# Reading an Antibody Interface: A STAS Domain Case Study

## The target and its site

The target is a STAS domain-containing protein from an unclassified *Streptomyces*, and the sequence shown may be only one domain of it. STAS domains take their name from sulfate transporters and anti-sigma factor antagonists. The binder is an antibody Fv, a heavy and a light variable domain. All the structures and outcomes below were computed; nothing here was tested in the laboratory.

Target sequence: MLHVTARTGDHVTARLSEDVDLCSTPGLRAVGDRIIDEGCRHHTLDAHDTHRMDDTGITLLITWYSRLEQHGGTLRVIEVQAPSALCSCGSAWTQS

Starting binder: VH: EVQLVESGGGLVQPGGSLRLSCAASGFTYDFFFAHWVRQAPGKGLEWVASIFSYTGRISYADSVKGRFTISADTSKNTAYLQMNSLRAEDTAVYYCARPQDSKDIIFNEFFAMAYWGQGTLVTVSS VL: DIQMTQSPSSLSASVGDRVTITCRASQSINSNLAWYQQKPGKAPKLLIYSASRLQSGVPSRFSGSRSGTDFTLTISSLQPEDFATYYCQQQPLLDFINTFGQGTKVEIK

Numbering runs sequentially along each chain as shown, not by an antibody scheme.

The target's site combined a greasy patch with a charged rim. Its helices offered I58, L61, I62 and Y65, with D55 and E69 nearby. A strand supplied L75, R76, V77 and I78, and loops added M53, E79, V80 and P83. In the starting model, heavy F107, in CDR-H3, packed against I58, L61, I62, Y65 and L75 of the target. Heavy K103 formed a salt bridge with the target's E79, and heavy D104 formed one with its R76. The light chain covered I62, Y65 and E69.

Each step below tried one or more mutations on the best design so far.

## Step 1: Heavy I106D

This step changed one CDR-H3 residue, heavy I106, to aspartate. With I106D, interaction with the target was predicted to be favoured, and the mutation was kept. The old isoleucine packed on the target's R76; the new aspartate formed a salt bridge with it. A likely reason is charge: a negative side chain suits a positive arginine better than a greasy one does. The pose also shifted, and neighbouring heavy I105 gained packing on the target's V77.

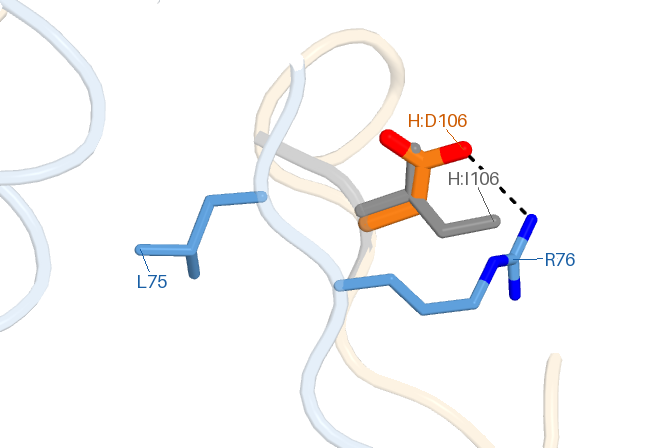
Heavy I106D, with the old side chain in gray, the new one in orange and the target's L75 and R76 in blue. Only one of the repeated predictions is pictured each time, with dashes for its possible hydrogen bonds; the text follows the consensus of the predictions, so the two can differ.

## Step 2: Heavy S53L + light L94F

Here heavy S53 in CDR-H2 became leucine and light L94 in CDR-L3 became phenylalanine. What the pair produced, by prediction, was tighter binding to the target, and both mutations were carried forward. Light L94 had packed on the target's T59 and I62; F94 kept those contacts and added T63, plausibly because its ring is larger. Heavy position 53 had only marginal contact before and after, moving from the target's L86 to W93. The pose shifted too, bringing heavy F31 against the target's Q81, A82 and P83, while heavy I105 lost its packing on V77 and V80. The two mutations were not tested apart, so neither can claim the gain.

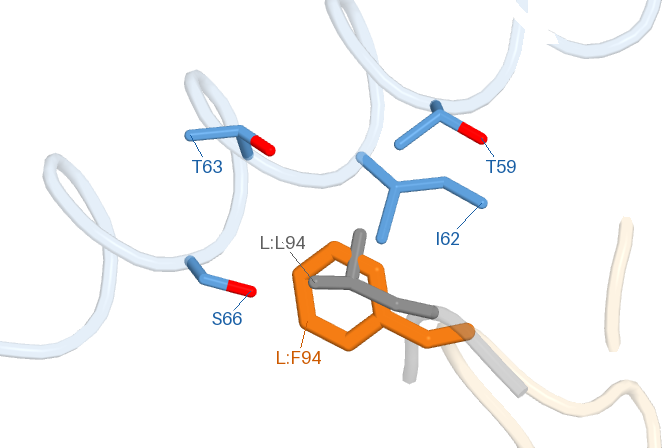
Light L94F beside the target's T59, I62, T63 and S66.

## Step 3: Heavy F107W + heavy N108M

Two neighbours in CDR-H3 changed together: heavy F107 to tryptophan and heavy N108 to methionine. Predicted binding after the change was worse than that of the best design so far, which therefore stayed as it was. The new side chains made more contacts of their own. W107 kept all those of F107 and added the target's M53 and V77, while M108 added I62 to Y65. Across the interface, however, light L93 lost its packing on the target's I62 and Y65, and light F94 lost T63. Perhaps the bulkier heavy-chain residues crowded the light chain out.

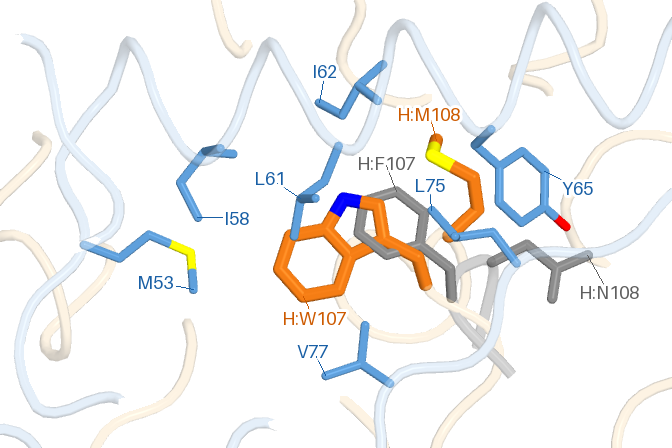
Heavy F107W and N108M among the target's M53, I58, L61, I62, Y65, L75 and V77.

## Step 4: Heavy F111M

Heavy F111, late in CDR-H3, was replaced by methionine. Under this variant, interaction with the target was predicted to be disfavoured, and phenylalanine was retained. F111 had packed on the target's I62, whereas M111 held no lasting contact with the target. Methionine is greasy but lacks an aromatic ring, which may have made it a poorer partner here. Backbone hydrogen bonds from heavy K103 to the target's E79 and from heavy F107 to its L75 also disappeared, despite new packing by heavy Y54 and I105.

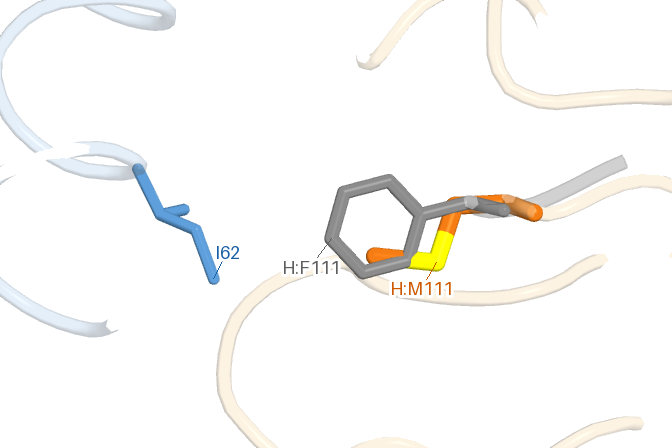
Heavy F111M near the target's I62.

## Step 5: Heavy F32Y + heavy I105P

Heavy F32 in CDR-H1 became tyrosine, and heavy I105 in CDR-H3 became proline. What this pair produced, where the target was concerned, was much weaker predicted binding, so neither was adopted. Y32 packed on the target's V80 just as F32 had. At position 105, the isoleucine's backbone had been hydrogen-bonded to the backbone of the target's V77, and the proline lost that bond. Proline's constrained backbone is a reasonable suspect. Heavy D106 also lost its salt bridge with the target's R76, and heavy F111 its packing on I62.

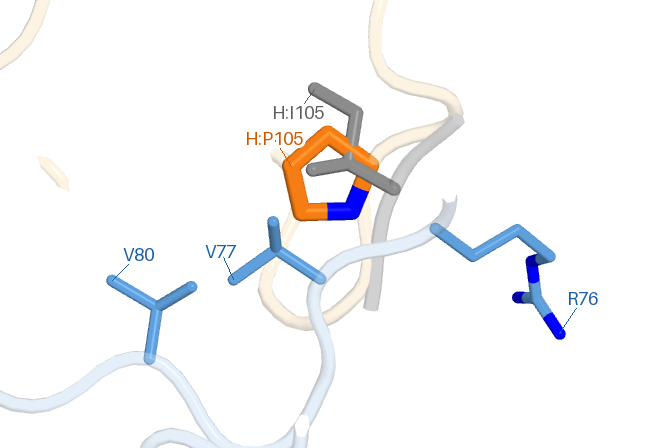
Heavy I105P beside the target's R76, V77 and V80.

## Step 6: Heavy G56K + heavy D106F + light L93Y

Three mutations came together: heavy G56 in CDR-H2 to lysine, heavy D106 in CDR-H3 to phenylalanine, and light L93 in CDR-L3 to tyrosine. Predicted binding of this variant was far worse than that of the best design so far, and all three were dropped. F106 packed on the target's T74 and R76 but could not replace the aspartate's salt bridge with R76, since it carries no charge. Light Y93 kept the target's I62 and Y65 and added S66, while K56 made only fleeting contact. The pose shifted, and although heavy R57 gained polar contacts with the target's D55 and T59, heavy F107 lost I58. The share of each mutation is unknown.

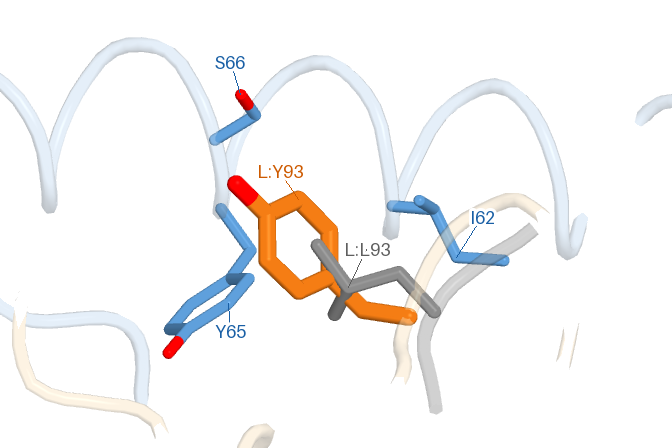
Light L93Y against the target's I62, Y65 and S66.

## Step 7: Heavy F107Y

This step altered heavy F107 alone, to tyrosine. Interaction with the target was predicted to be disfavoured, and F107 stayed. Tyrosine kept packing on the target's I62 and Y65 but lost I58, L61 and L75, along with the backbone hydrogen bond to L75. The two side chains differ only by a hydroxyl group, so its polarity probably sat poorly in this greasy patch. The pose shifted, and heavy F111 lost the target's I62 as well.

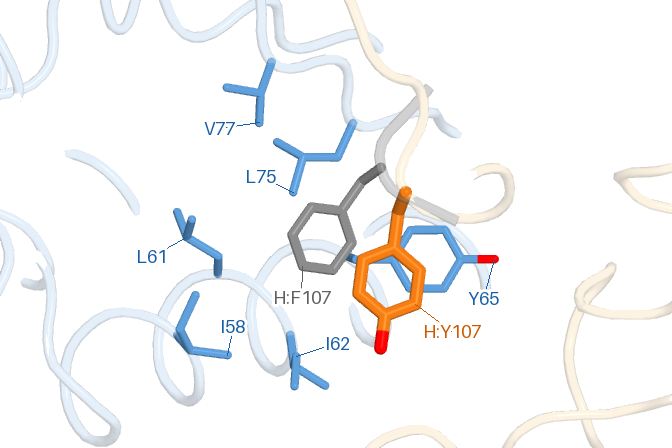
Heavy F107Y facing the target's I58, L61, I62, Y65, L75 and V77.

## Step 8: Heavy T55I + heavy I105W + heavy F107Y

The same tyrosine returned at heavy 107, now with T55I in CDR-H2 and I105W in CDR-H3. What the trio produced was, by prediction, much weaker binding to the target, and the best design so far was unchanged. I55 kept the target's M53 and D54 and added I58; W105 kept its backbone bond to V77 and added packing on V80. Y107, however, was left packing only on the target's Y65, and heavy D106 lost its salt bridge with R76. Extra greasy contact at the edges apparently did not make up for losses at the centre, though the separate effects cannot be untangled.

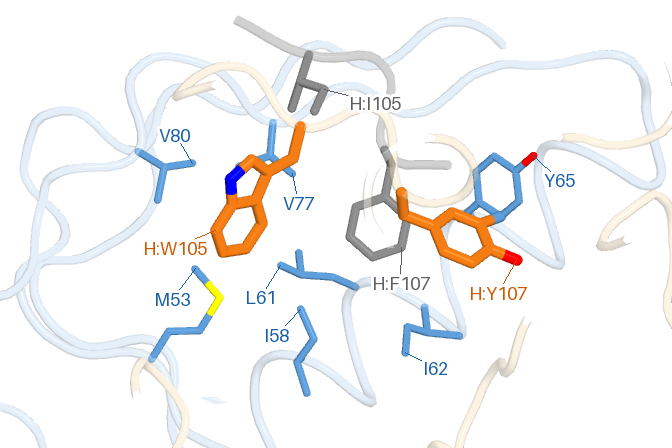
Heavy F107Y and I105W near the target's M53, I58, L61, I62, Y65, V77 and V80.

## Step 9: Heavy L53W + heavy D104K

Heavy L53 in CDR-H2 became tryptophan and heavy D104 in CDR-H3 became lysine. Predicted binding was far worse than that of the best design so far, and both mutations were left behind. D104's side chain had hydrogen-bonded to the backbone of the target's E79. K104 lost that bond and placed a positive charge close to the target's R76, where repulsion would be expected. W53 found no stable contact with the target, and heavy F111 lost its packing on I62.

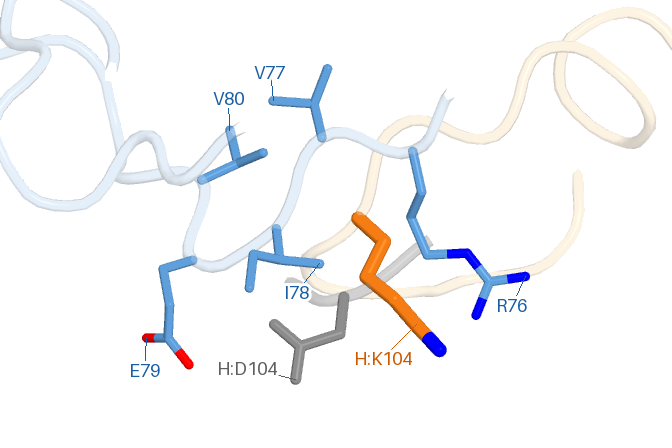
Heavy D104K alongside the target's R76, V77, I78, E79 and V80.

## Step 10: Heavy F52Y + light S31K

This step joined heavy F52Y in CDR-H2 to light S31K in CDR-L1. Interaction with the target was predicted to be disfavoured, and neither mutation was kept. F52 had packed on the target's I58, and Y52 held nothing firmly. Light S31 had made two hydrogen bonds to the target's E69, one through its backbone; K31 made only slight contact. Lysine's opposite charge might have been expected to suit E69, but the model showed no salt bridge. Heavy F31 also lost the target's Q81, A82 and P83.

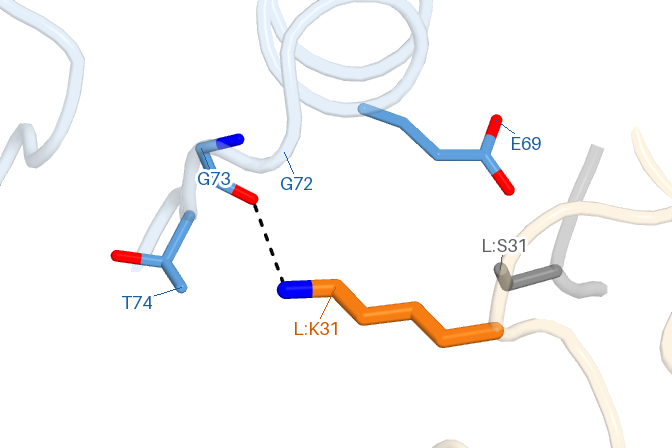
Light S31K near the target's E69, G72, G73 and T74.

## Step 11: Heavy R57K + heavy D104E + heavy D106E

All three mutations preserved charge: R57K in CDR-H2, and D104E and D106E in CDR-H3. What they produced together was weaker predicted binding to the target, so the originals stayed. K57 still packed on the target's D55. E104 gained a salt bridge with R76 but lost the hydrogen bond to the backbone of E79, while E106 packed on R76 without the salt bridge D106 had made. Glutamate is longer than aspartate, and that extra length may have upset both arrangements.

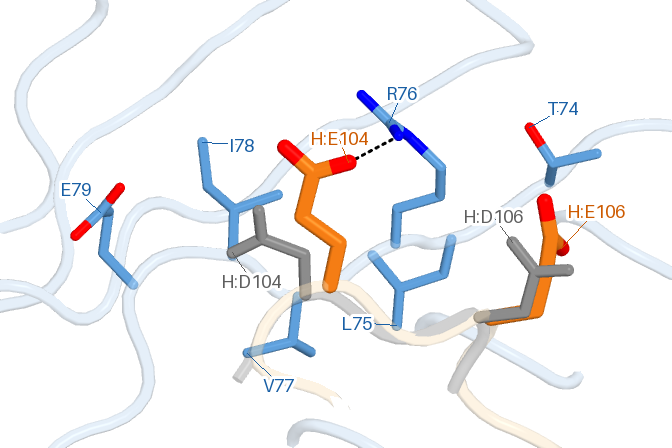
Heavy D104E and D106E with the target's T74, L75, R76, V77, I78 and E79.

## Step 12: Heavy F32N + heavy N108A + light S31N

Heavy F32 in CDR-H1 became asparagine, heavy N108 in CDR-H3 became alanine, and light S31 in CDR-L1 became asparagine. Predicted binding was better than that of the best design so far, and all three were carried forward. Their own contacts shrank: N32 lost the target's V80, A108 only grazed Y65, and light N31 kept just its backbone hydrogen bond to E69. Elsewhere, heavy F31 moved from the target's Q81, A82 and P83 to M53, heavy R57 gained a hydrogen bond to T59, and heavy F107 gained packing on V77. Those gains may matter, but the contacts do not show which mutation helped.

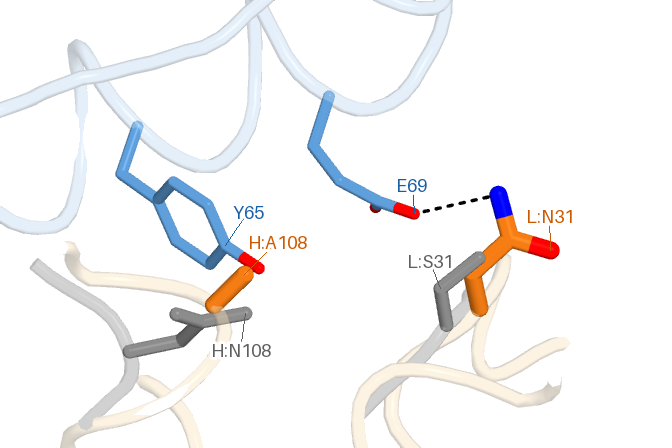
Light S31N and heavy N108A by the target's Y65 and E69.

## Step 13: Heavy F107W + light N30R

Tryptophan was tried again at heavy 107, this time with light N30R in CDR-L1. Interaction with the target was predicted to be disfavoured, and both positions kept their earlier residues. W107 reproduced every contact of F107. Light R30 exchanged a hydrogen bond for a salt bridge with the target's E69 and gained a hydrogen bond to S66, losing only its packing on Q70. The contacts do not explain this result.

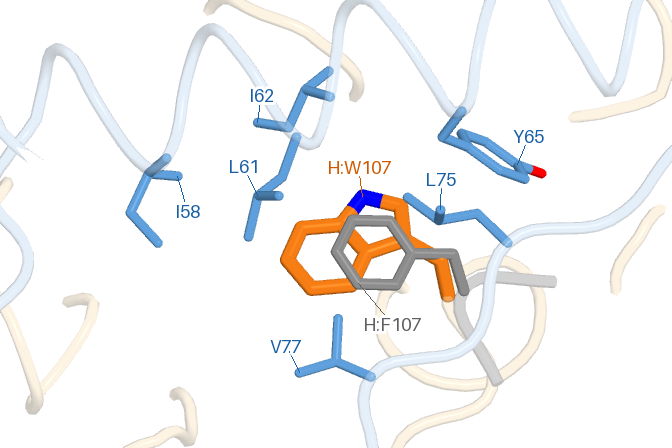
Heavy F107W among the target's I58, L61, I62, Y65, L75 and V77.

## Step 14: Heavy F31Q

Heavy F31 in CDR-H1 was changed, alone, to glutamine. What F31Q produced was weaker predicted binding to the target, and the phenylalanine was retained. F31 had packed on the target's M53 and V80, while Q31 only brushed P83. A polar side chain is a poor substitute for an aromatic one beside such greasy neighbours, which probably accounts for some of the loss. Heavy R57 also lost its hydrogen bond to the target's T59.

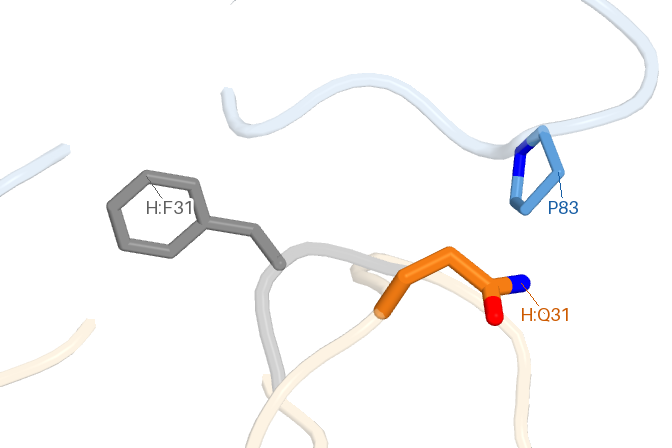
Heavy F31Q near the target's P83, with the old binder laid onto the new pose.

## Step 15: Heavy F107K + light L93F

Heavy F107 became lysine while light L93 became phenylalanine. Predicted binding was far worse than that of the best design so far, and the pair was rejected. K107 retained only the target's Y65, losing L61, I62, L75 and V77 along with the backbone bond to L75. A charged side chain is ill suited to a greasy patch. Light F93 kept little more than a touch on I62, so it may have contributed too.

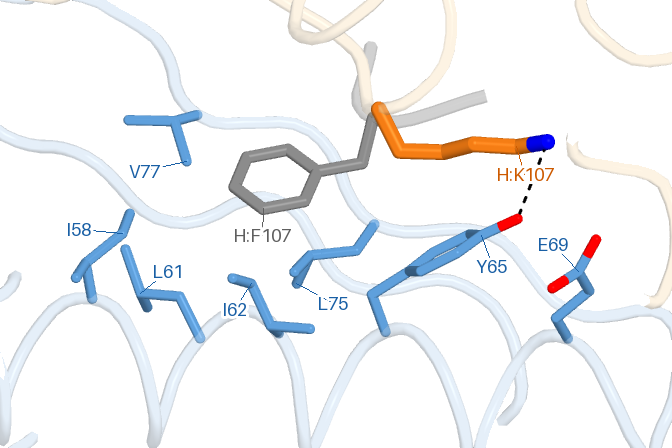
Heavy F107K by the target's I58, L61, I62, Y65, E69, L75 and V77.

## Step 16: Heavy D104Y

Heavy D104 was changed, alone, to tyrosine. Interaction with the target was predicted to be disfavoured, and D104 stayed. Y104 packed on the target's R76 and I78 but lost the hydrogen bond to the backbone of E79. Neighbouring heavy K103 lost its salt bridge with E79 and its backbone bonds to E79 and V80. Removing the aspartate also removed a like charge near E79, yet that relief evidently did not compensate.

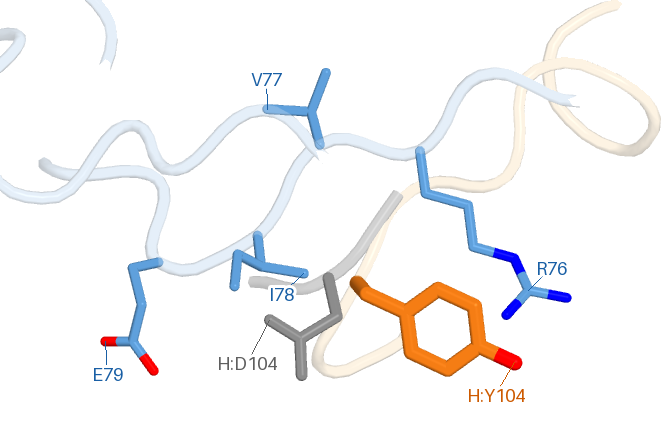
Heavy D104Y beside the target's R76, V77, I78 and E79.

## The final design

The best design overall was the one reached at step 12. It carried heavy F32N, S53L, I106D and N108A with light S31N and L94F, and was predicted to bind far better than the starting design.

Final binder: VH: EVQLVESGGGLVQPGGSLRLSCAASGFTYDFNFAHWVRQAPGKGLEWVASIFLYTGRISYADSVKGRFTISADTSKNTAYLQMNSLRAEDTAVYYCARPQDSKDIDFAEFFAMAYWGQGTLVTVSS VL: DIQMTQSPSSLSASVGDRVTITCRASQSINNNLAWYQQKPGKAPKLLIYSASRLQSGVPSRFSGSRSGTDFTLTISSLQPEDFATYYCQQQPLFDFINTFGQGTKVEIK

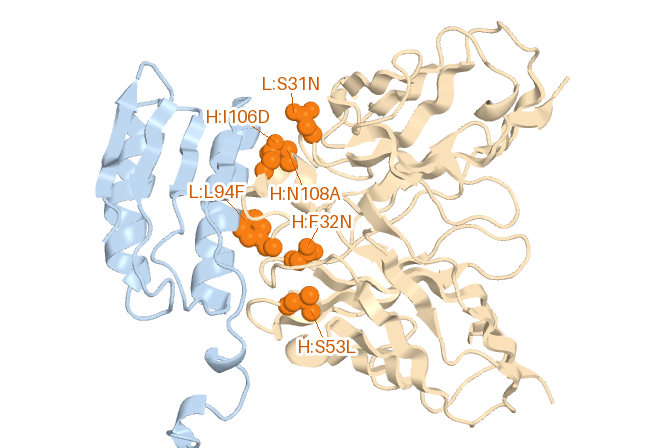
The whole final complex, with the target in pale blue, the binder in pale orange and the side chains that differ from the start as orange spheres.

## What this target wants from a binder

The predictions favor a phenylalanine at heavy 107, set against the target's L61, I62, Y65, L75 and V77. Tyrosine did worse there on its own, and tryptophan and lysine did worse in combinations. Phenylalanine is also favored at heavy 111, against I62, and at heavy 31, near M53 and V80; methionine and glutamine, respectively, lost ground as single mutations.

Around that core, small acids are favored. Aspartate at heavy 106 beat isoleucine outright by pairing with the target's R76. Aspartate at heavy 104, bonded to the backbone of E79, beat tyrosine outright. Glutamate at both positions, phenylalanine at 106 and lysine at 104 fared worse only in company, so the case against each is weaker. Heavy 105 should probably keep its backbone bond to V77 and avoid proline, again with that doubt.

On the light chain, the predictions are consistent with asparagine at 30 and 31 near the target's E69, leucine at 93, and phenylalanine at 94 against I62, T63 and S66. None of these was isolated. The same caution covers heavy N32, L53 and A108, which arrived in successful combinations but touch the target little.

The broad lesson is to fill the greasy centre with phenylalanine, match the charged rim with short acids, and avoid putting polar or charged groups into the centre. More contacts did not always mean a better prediction, so a contact list is best read as a clue, not a verdict.